# Side-chain swaps in a nanobody designed against an ankyrin repeat protein

The target was an ankyrin repeat domain-containing protein from Gammaproteobacteria.

Target sequence: MADRHPPPPGSPSAELIHACVEGSLFGALQALRQGANPNAWRLNEGPALHSALAWPRIVEALLQAGAHPQERNHWCERPLEKLAADYQLSDDADERSRLEQTALLLLRLGGNPHRGSPFWNTPSLKAAMPHVVATVEAEQRAVHLEHAWAARGSVSAKRARL

Starting nanobody, numbered sequentially along the chain: QVQLVETGGGLVQTGGSLRLSCKASGRTSSIDLMGWFRQAPGKERDFVAKILWSDGSTTYADSVKGRFTISRDNASNMVYLLMNNLKPEDTAVYYCAARGLIPRPPGGLYAKNYWGQGTQVTVSS

Predicted structure:
Amino acid sequence: MADRHPPPPGSPSAELIHACVEGSLFGALQALRQGANPNAWRLNEGPALHSALAWPRIVEALLQAGAHPQERNHWCERPLEKLAADYQLSDDADERSRLEQTALLLLRLGGNPHRGSPFWNTPSLKAAMPHVVATVEAEQRAVHLEHAWAARGSVSAKRARL
Amino acid sequence: QVQLVETGGGLVQTGGSLRLSCKASGRTSSIDLMGWFRQAPGKERDFVAKILWSDGSTTYADSVKGRFTISRDNASNMVYLLMNNLKPEDTAVYYCAARGLIPRPPGGLYAKNYWGQGTQVTVSS
Repeated sequence: MADRHPPPPGSPSAELIHACVEGSLFGALQALRQGANPNAWRLNEGPALHSALAWPRIVEALLQAGAHPQERNHWCERPLEKLAADYQLSDDADERSRLEQTALLLLRLGGNPHRGSPFWNTPSLKAAMPHVVATVEAEQRAVHLEHAWAARGSVSAKRARL
Repeated sequence: QVQLVETGGGLVQTGGSLRLSCKASGRTSSIDLMGWFRQAPGKERDFVAKILWSDGSTTYADSVKGRFTISRDNASNMVYLLMNNLKPEDTAVYYCAARGLIPRPPGGLYAKNYWGQGTQVTVSS
């Protein structure tokens, strides 16, 4: 409840939000170092993470500082759902590449690629970025196989590395 | 710039009905959809219903399907939410929302979002 109010002007959390909107990695890191709340809310938009989606290094910094990767904004969008909408509207190749990088990060943290934005009527991330989703799905299958294989021979594998 | 003003909120008994209205004014030609959200005390803002301007198609949250109807009047730039069979859990501030699609020079689009100030709906037991 309290964390859904915009932070006071000039506070570290307000500076973090400005840095997320502007794409300033330096500004975001400085604000976090000064104690900014990585889950701070931008008025009528939602968590800072939703404003940072085009900036993968800022997203990483927010996540490392404790940003919630699946929280809904005021538009009832989780980060991956807004990301898919932003991607579909963008025709800038550099921006689209950065959005794909952010999608990888959020998918690896367990984001659901099958839901679209309820308000925007946008496609799911799987529909918008099938190649990115396929990459992470292949990674998950490989990890599952490695866990099954390691369970059969974990002691032998450790000795081999030595 | 688009401005949204909601009217029609109030106090109603369980089982009752209300109709909310939202008037859009300003640069409304960019609007491609409108809808309603609600926020109950202590809860997140939730989607209620939307209507696409292009084809009039509607979408509803599961919790309101069969009870709420969204409709529009293009001539007056009005969107309505008819709420029937109201329940105490429908108590919330109801917000009108709109999306505008704005050209981004040199090409492409960006979304601009607009909110009304909200109207209170209270459903008594």

All structures and effects on binding came from prediction rather than experiment, and are best read as plausible estimates.

## 1. N113D

N113, in the nanobody's CDR3, lay against the target's W75 and W120. Swapping it for aspartate was predicted to be damaging, and the starting design remained the parent sequence. The variant had no reliable binding pose. Aspartate is similar in size to asparagine, so the likely problem was its negative charge near the target's E45.

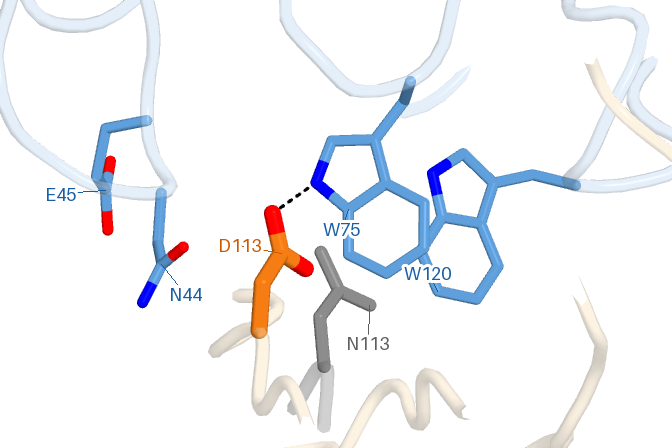
N113D near target N44, E45, W75 and W120, with the old side chain in gray, the new one in orange and target residues in blue. Here and below, any dashes link polar atoms that lie close in one sampled model; the description keeps to bonds found in a majority of the models.

## 2. R99I

CDR3 residue R99 rested on the target's W120 and hydrogen-bonded to its backbone. The isoleucine variant underperformed in silico and was dropped. It could not be placed on the target with confidence. Isoleucine cannot donate a side-chain hydrogen bond, and this parent sequence may have depended on that link.

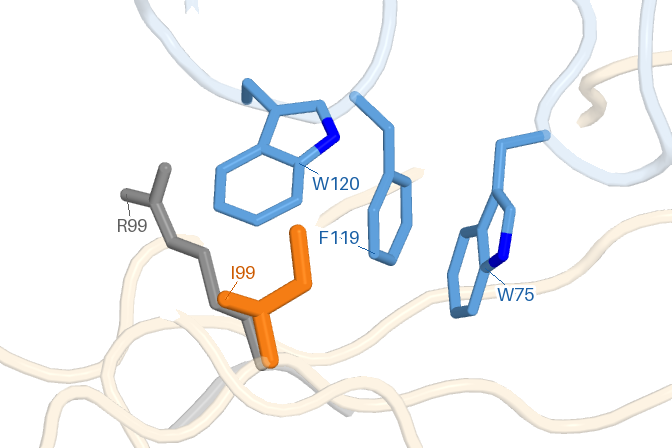
R99I beside target W75, F119 and W120.

## 3. L33N

In CDR1, L33 packed against the target's F119. With asparagine there, the nanobody was predicted to bind more tightly, and this variant became the parent sequence. N33 touched both F119 and W120. A polar side chain may have suited the edge of this target loop, where backbone groups lie beside the aromatic rings.

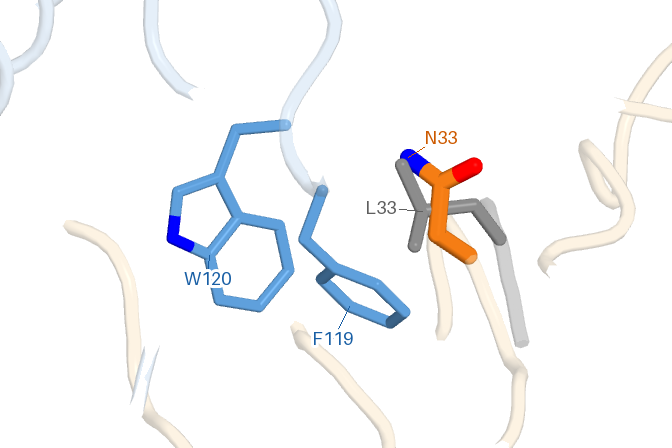
L33N with target F119 and W120.

## 4. M34D/R99I/N113F

M34 in CDR1 only grazed the target's F119, while R99 leaned on target W120 and N113 on W75 and W120. The triple swap scored far below the parent sequence and was discarded. No dependable pose emerged, and no single swap could be blamed. Position 34 usually points into a nanobody's core, so a charge there was one plausible cause.

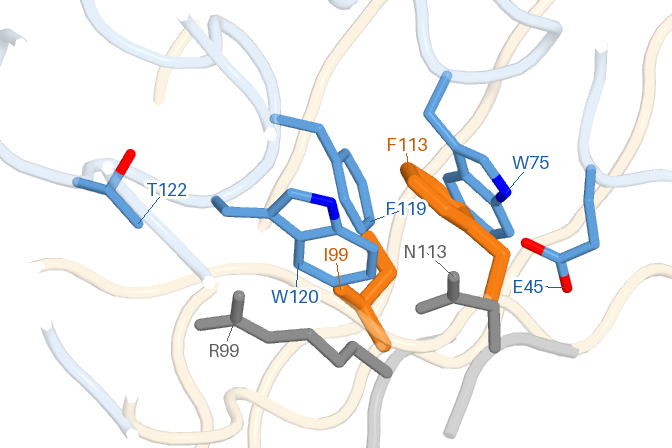
N113F and R99I, with the variant laid onto the earlier design's pose, near target E45, W75, F119, W120 and T122.

## 5. N113K

This variant placed lysine at nanobody position 113, where asparagine contacted the target's W75 and W120. The swap was predicted to be beneficial and was carried forward. K113 kept both tryptophan contacts and formed salt bridges with target E45 and E77, although it also approached the positively charged K82. Lysine probably fitted because its hydrocarbon stem could lie along the rings while its tip reached the acidic residues. That reading also agreed with the poorer result for aspartate.

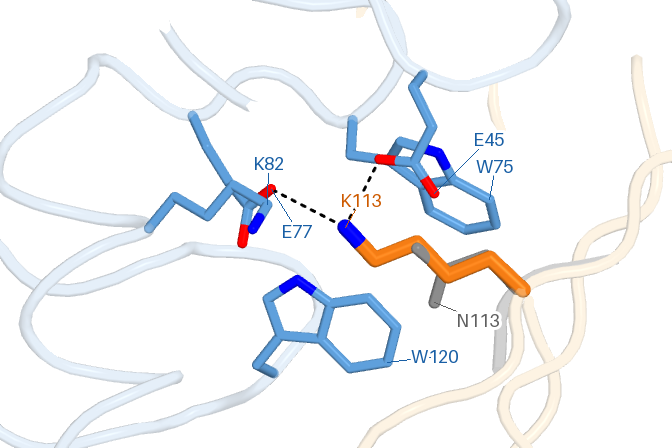
N113K among target E45, W75, E77, K82 and W120.

## 6. G35R

G35, at the end of CDR1, made only marginal contact with the target's F119. The arginine variant was predicted to bind much more weakly and was rejected. It yielded no trustworthy pose. Glycine presumably left room for the target loop around F119, and a long, charged side chain would have crowded it.

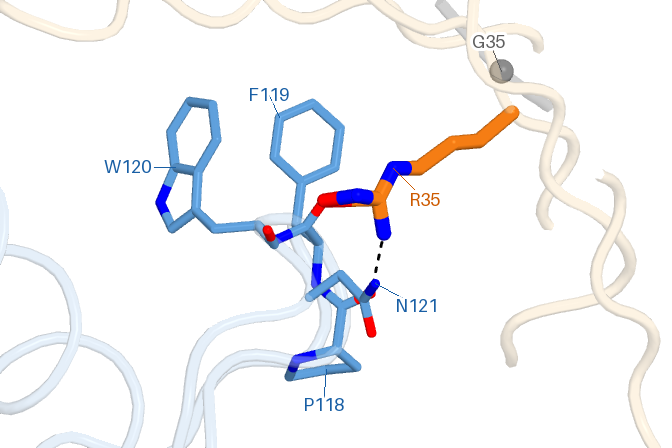
G35R near target P118, F119, W120 and N121.

## 7. K113Q

The nanobody's K113, which paired with target E45 and E77 and lay on W75 and W120, was replaced by glutamine. The variant scored below the parent sequence, so lysine stayed. Q113 retained the tryptophan packing and hydrogen-bonded to W75, but the salt bridges disappeared. The new bond and the relief of repulsion from target K82 apparently did not make up for them.

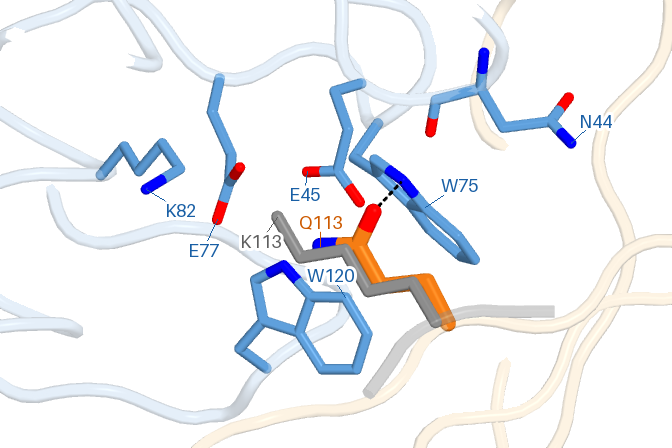
K113Q with target N44, E45, W75, E77, K82 and W120.

## 8. A97V/K113M

A97 in CDR3 sat against the target's W75 and F119, and K113 linked the target's tryptophans to its glutamates. Together the swaps were predicted to be strongly deleterious, and neither was kept. V97 touched only W75, while M113 packed on W75 and W120 without salt bridges. Nanobody N33 shifted from target F119 to W120, F37 left target C76, and D46 lost its salt bridge to target R72. Extra bulk at 97, lost charge at 113 or both could have unsettled the interface.

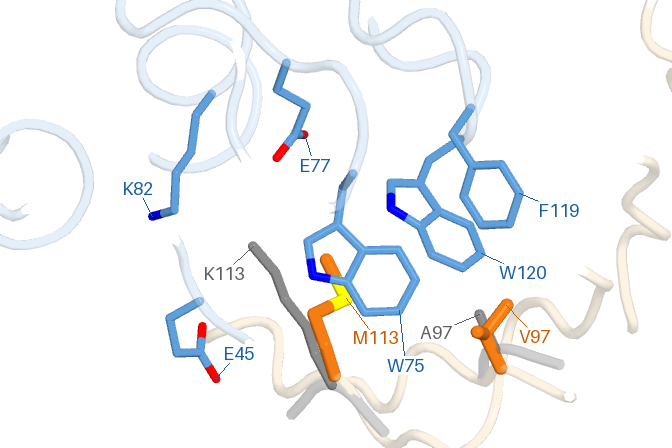
K113M and A97V near target E45, W75, E77, K82, F119 and W120.

## 9. K113Y

Tyrosine was next substituted for the nanobody's K113, the partner of target E45, E77, W75 and W120. This variant underperformed by a wide margin in silico, leaving the parent sequence unchanged. Y113 still touched both tryptophans but formed no salt bridges. Nanobody N33 also lost contact with target F119, and L109 lost its backbone hydrogen bond to target L89. Every side chain modelled on the target at 113 had packed on the tryptophans, so lysine's advantage probably lay in its charge and flexibility.

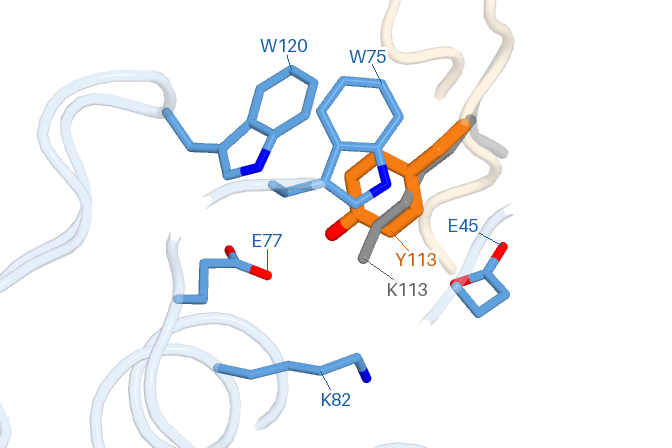
K113Y beside target E45, W75, E77, K82 and W120.

## 10. L109F

L109 in CDR3 packed on L89, in a target helix, and the two residues shared a backbone hydrogen bond. Phenylalanine was predicted to be neutral and was not adopted. F109 preserved both interactions. The hydrogen bond required no particular side chain, and the larger ring apparently added little to the hydrophobic contact.

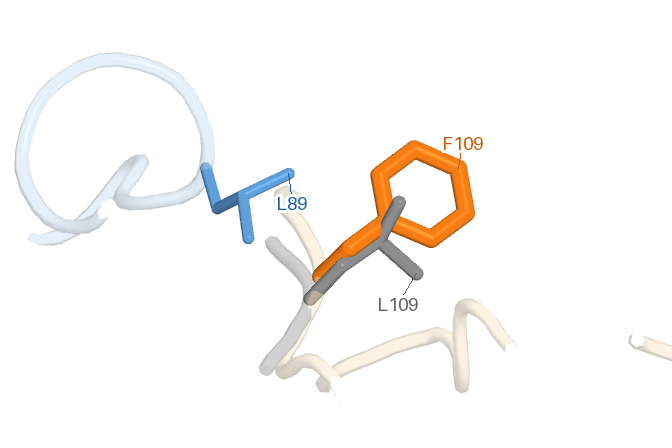
L109F against target L89.

## 11. R99I

R99I was applied to the parent sequence that now carried N33 and K113, in which R99 packed on the target's W120 without hydrogen-bonding to it. The variant outperformed the parent sequence in silico and replaced it. I99 contacted both F119 and W120, and nanobody N33 gained a hydrogen bond to the backbone of target F119. Framework residue E44 also came near the like-charged target E71.

The same swap had been unfavorable in the starting design. Here arginine had no hydrogen bond to lose, and N33 and K113 may have held the pose well enough for hydrophobic packing to pay off.

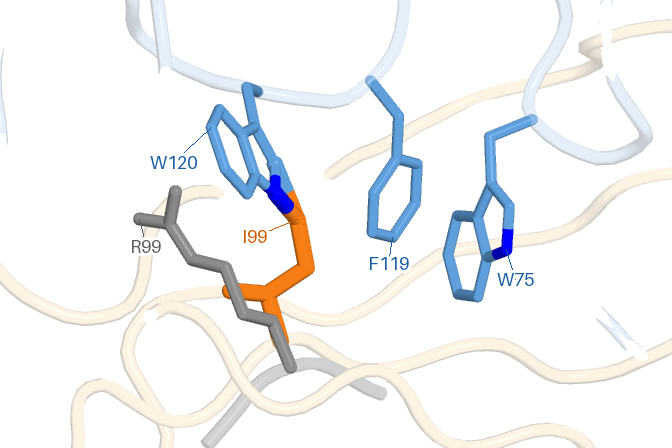
R99I with target W75, F119 and W120.

## 12. A97S/G107V/Y110E

All these swaps fell in CDR3, where A97 contacted the target's W75 and F119, G107 brushed D91 and Y110 brushed L89. The combination was predicted to be severely damaging and was set aside. S97 kept alanine's contacts, V107 packed on D91, and E110 had no persistent partner. Nanobody E44 gained packing against target R4. These contacts did not explain so large a drop, though a hydroxyl among aromatic rings or an altered CDR3 shape may have contributed.

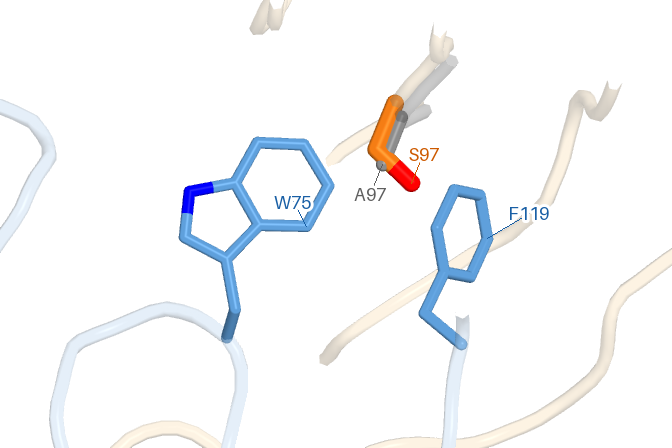
A97S next to target W75 and F119.

## 13. L101V

CDR3 residue L101 rested against the target's L89. Shortening it to valine was predicted to be tolerated, with no clear gain, and the parent sequence kept leucine. V101 scarcely reached L89, which suggested that this contact contributed little.

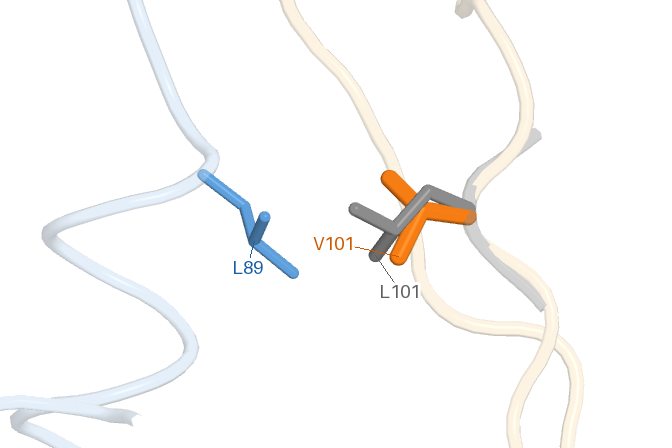
L101V near target L89.

## 14. K50F/Y114M

K50 in CDR2 packed on the target's F119 and hydrogen-bonded to the backbone of P118, F119 and W120, while Y114 in CDR3 only skimmed target W75. The double variant was predicted to bind more weakly and was not pursued. F50 packed on the same loop residues without hydrogen bonds, and M114 remained peripheral. Nanobody E44 and F47 gained contacts with target R4 and C76, respectively, while N33 lost its packing on F119. Removing an amine that suited the loop's carbonyls was the likelier cause, although neither swap was tested alone.

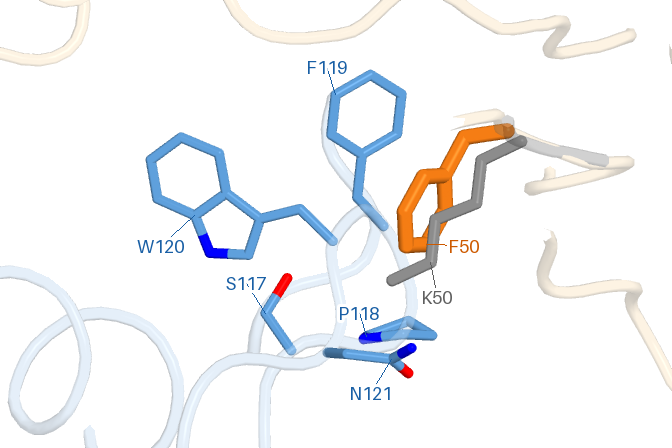
K50F alongside target S117, P118, F119, W120 and N121.

## 15. L101V/Y110L

In CDR3, L101 packed on the target's L89, and Y110 touched it lightly. Swapping both was predicted to be advantageous, and the variant became the parent sequence. V101 now lay against target W120, L110 still only grazed L89, and nanobody D32 gained a hydrogen bond to W120. Because L101V alone had been neutral in the same background, the gain seemed to require Y110L, by itself or with V101. The smaller residues may have let CDR3 settle toward W120.

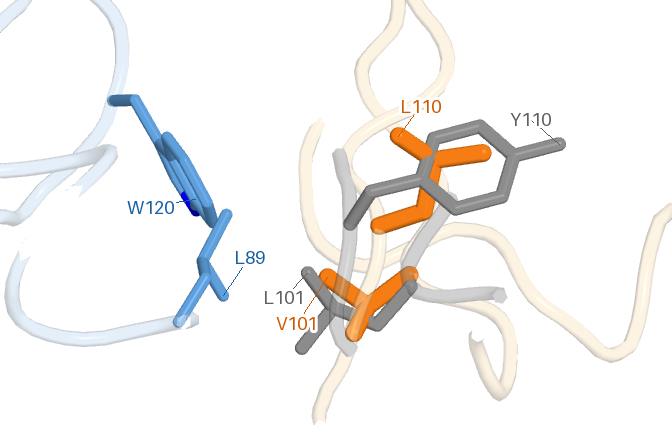
L101V and Y110L with target L89 and W120.

## 16. S30D/N33Y/G100S

S30 in CDR1 and G100 in CDR3 had no lasting target contacts, whereas N33 packed on the target's F119 and hydrogen-bonded to its backbone. The variant scored above the parent sequence, and all its swaps were retained. Y33 packed on F119, W120 and N121 and hydrogen-bonded to the N121 backbone, while D30 and S100 still lacked steady partners.

Nanobody R45 gained contact with target H74, and F47 with P118. K50 traded its hydrogen bond to the P118 backbone for one to N121. D32 lost its bond to W120, and E44 moved away from target E71. Tyrosine, offering both a ring and a polar group, was the most plausible contributor, but its effect was not isolated.

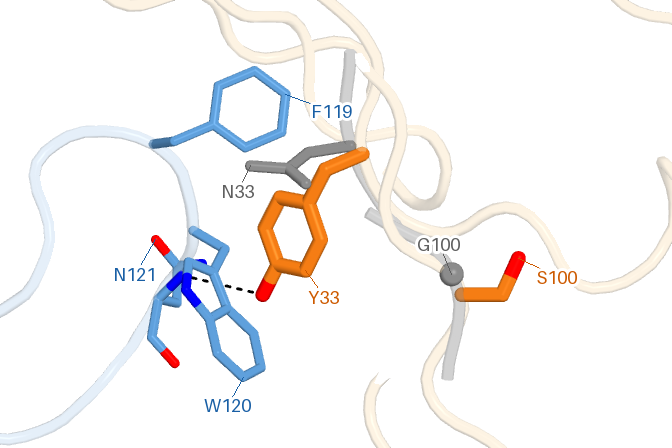
N33Y and G100S near target F119, W120 and N121.

## The resulting design and the target's preferences

The best design carried S30D/L33Y/R99I/G100S/L101V/Y110L/N113K. It scored far above the starting nanobody, and its interface was predicted with confidence.

Final sequence: QVQLVETGGGLVQTGGSLRLSCKASGRTSDIDYMGWFRQAPGKERDFVAKILWSDGSTTYADSVKGRFTISRDNASNMVYLLMNNLKPEDTAVYYCAAISVIPRPPGGLLAKKYWGQGTQVTVSS

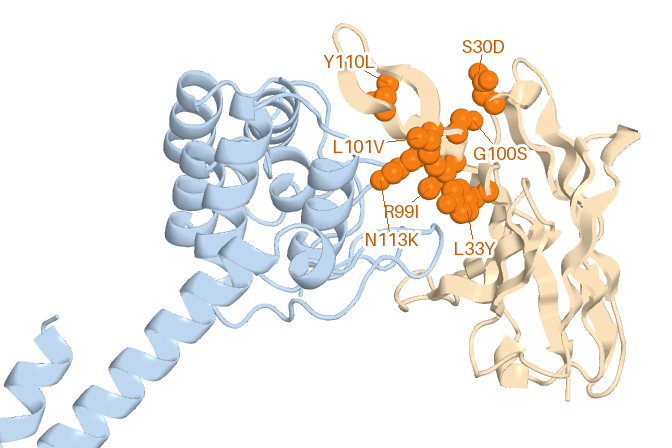
The whole final complex, with the target in pale blue, the nanobody in pale orange and side chains that differ from the start as orange spheres.

The predictions favored covering the target's aromatic loop residues W75, F119 and W120. The nanobody did this with aromatic side chains at Y33, F37, F47 and W115 and compact hydrophobic ones at A97, I99, V101 and A111. Isoleucine at 99 helped only after N33 and K113 were in place. The target's P118–N121 loop also appeared to reward hydrogen-bond donors, supplied by K50 and by asparagine or tyrosine at 33.

Lysine was the preferred residue at nanobody position 113, probably because of target E45 and E77, although only its packing on W75 persisted in the final model. Elsewhere, nanobody E44 paired with target R4 and R72, D46 with R72, and R104 with E95. These were never swapped, so their importance was untested. The backbones of G108 and L109 hydrogen-bonded to target D91 and L89, and either leucine or phenylalanine served at 109.

The predictions disfavored a large, charged residue at nanobody position 35 and acidic or uncharged replacements at 113. With less certainty, since these changes came only in combinations, they also argued against a charge at 34, valine or serine at 97, and losing the lysine at 50.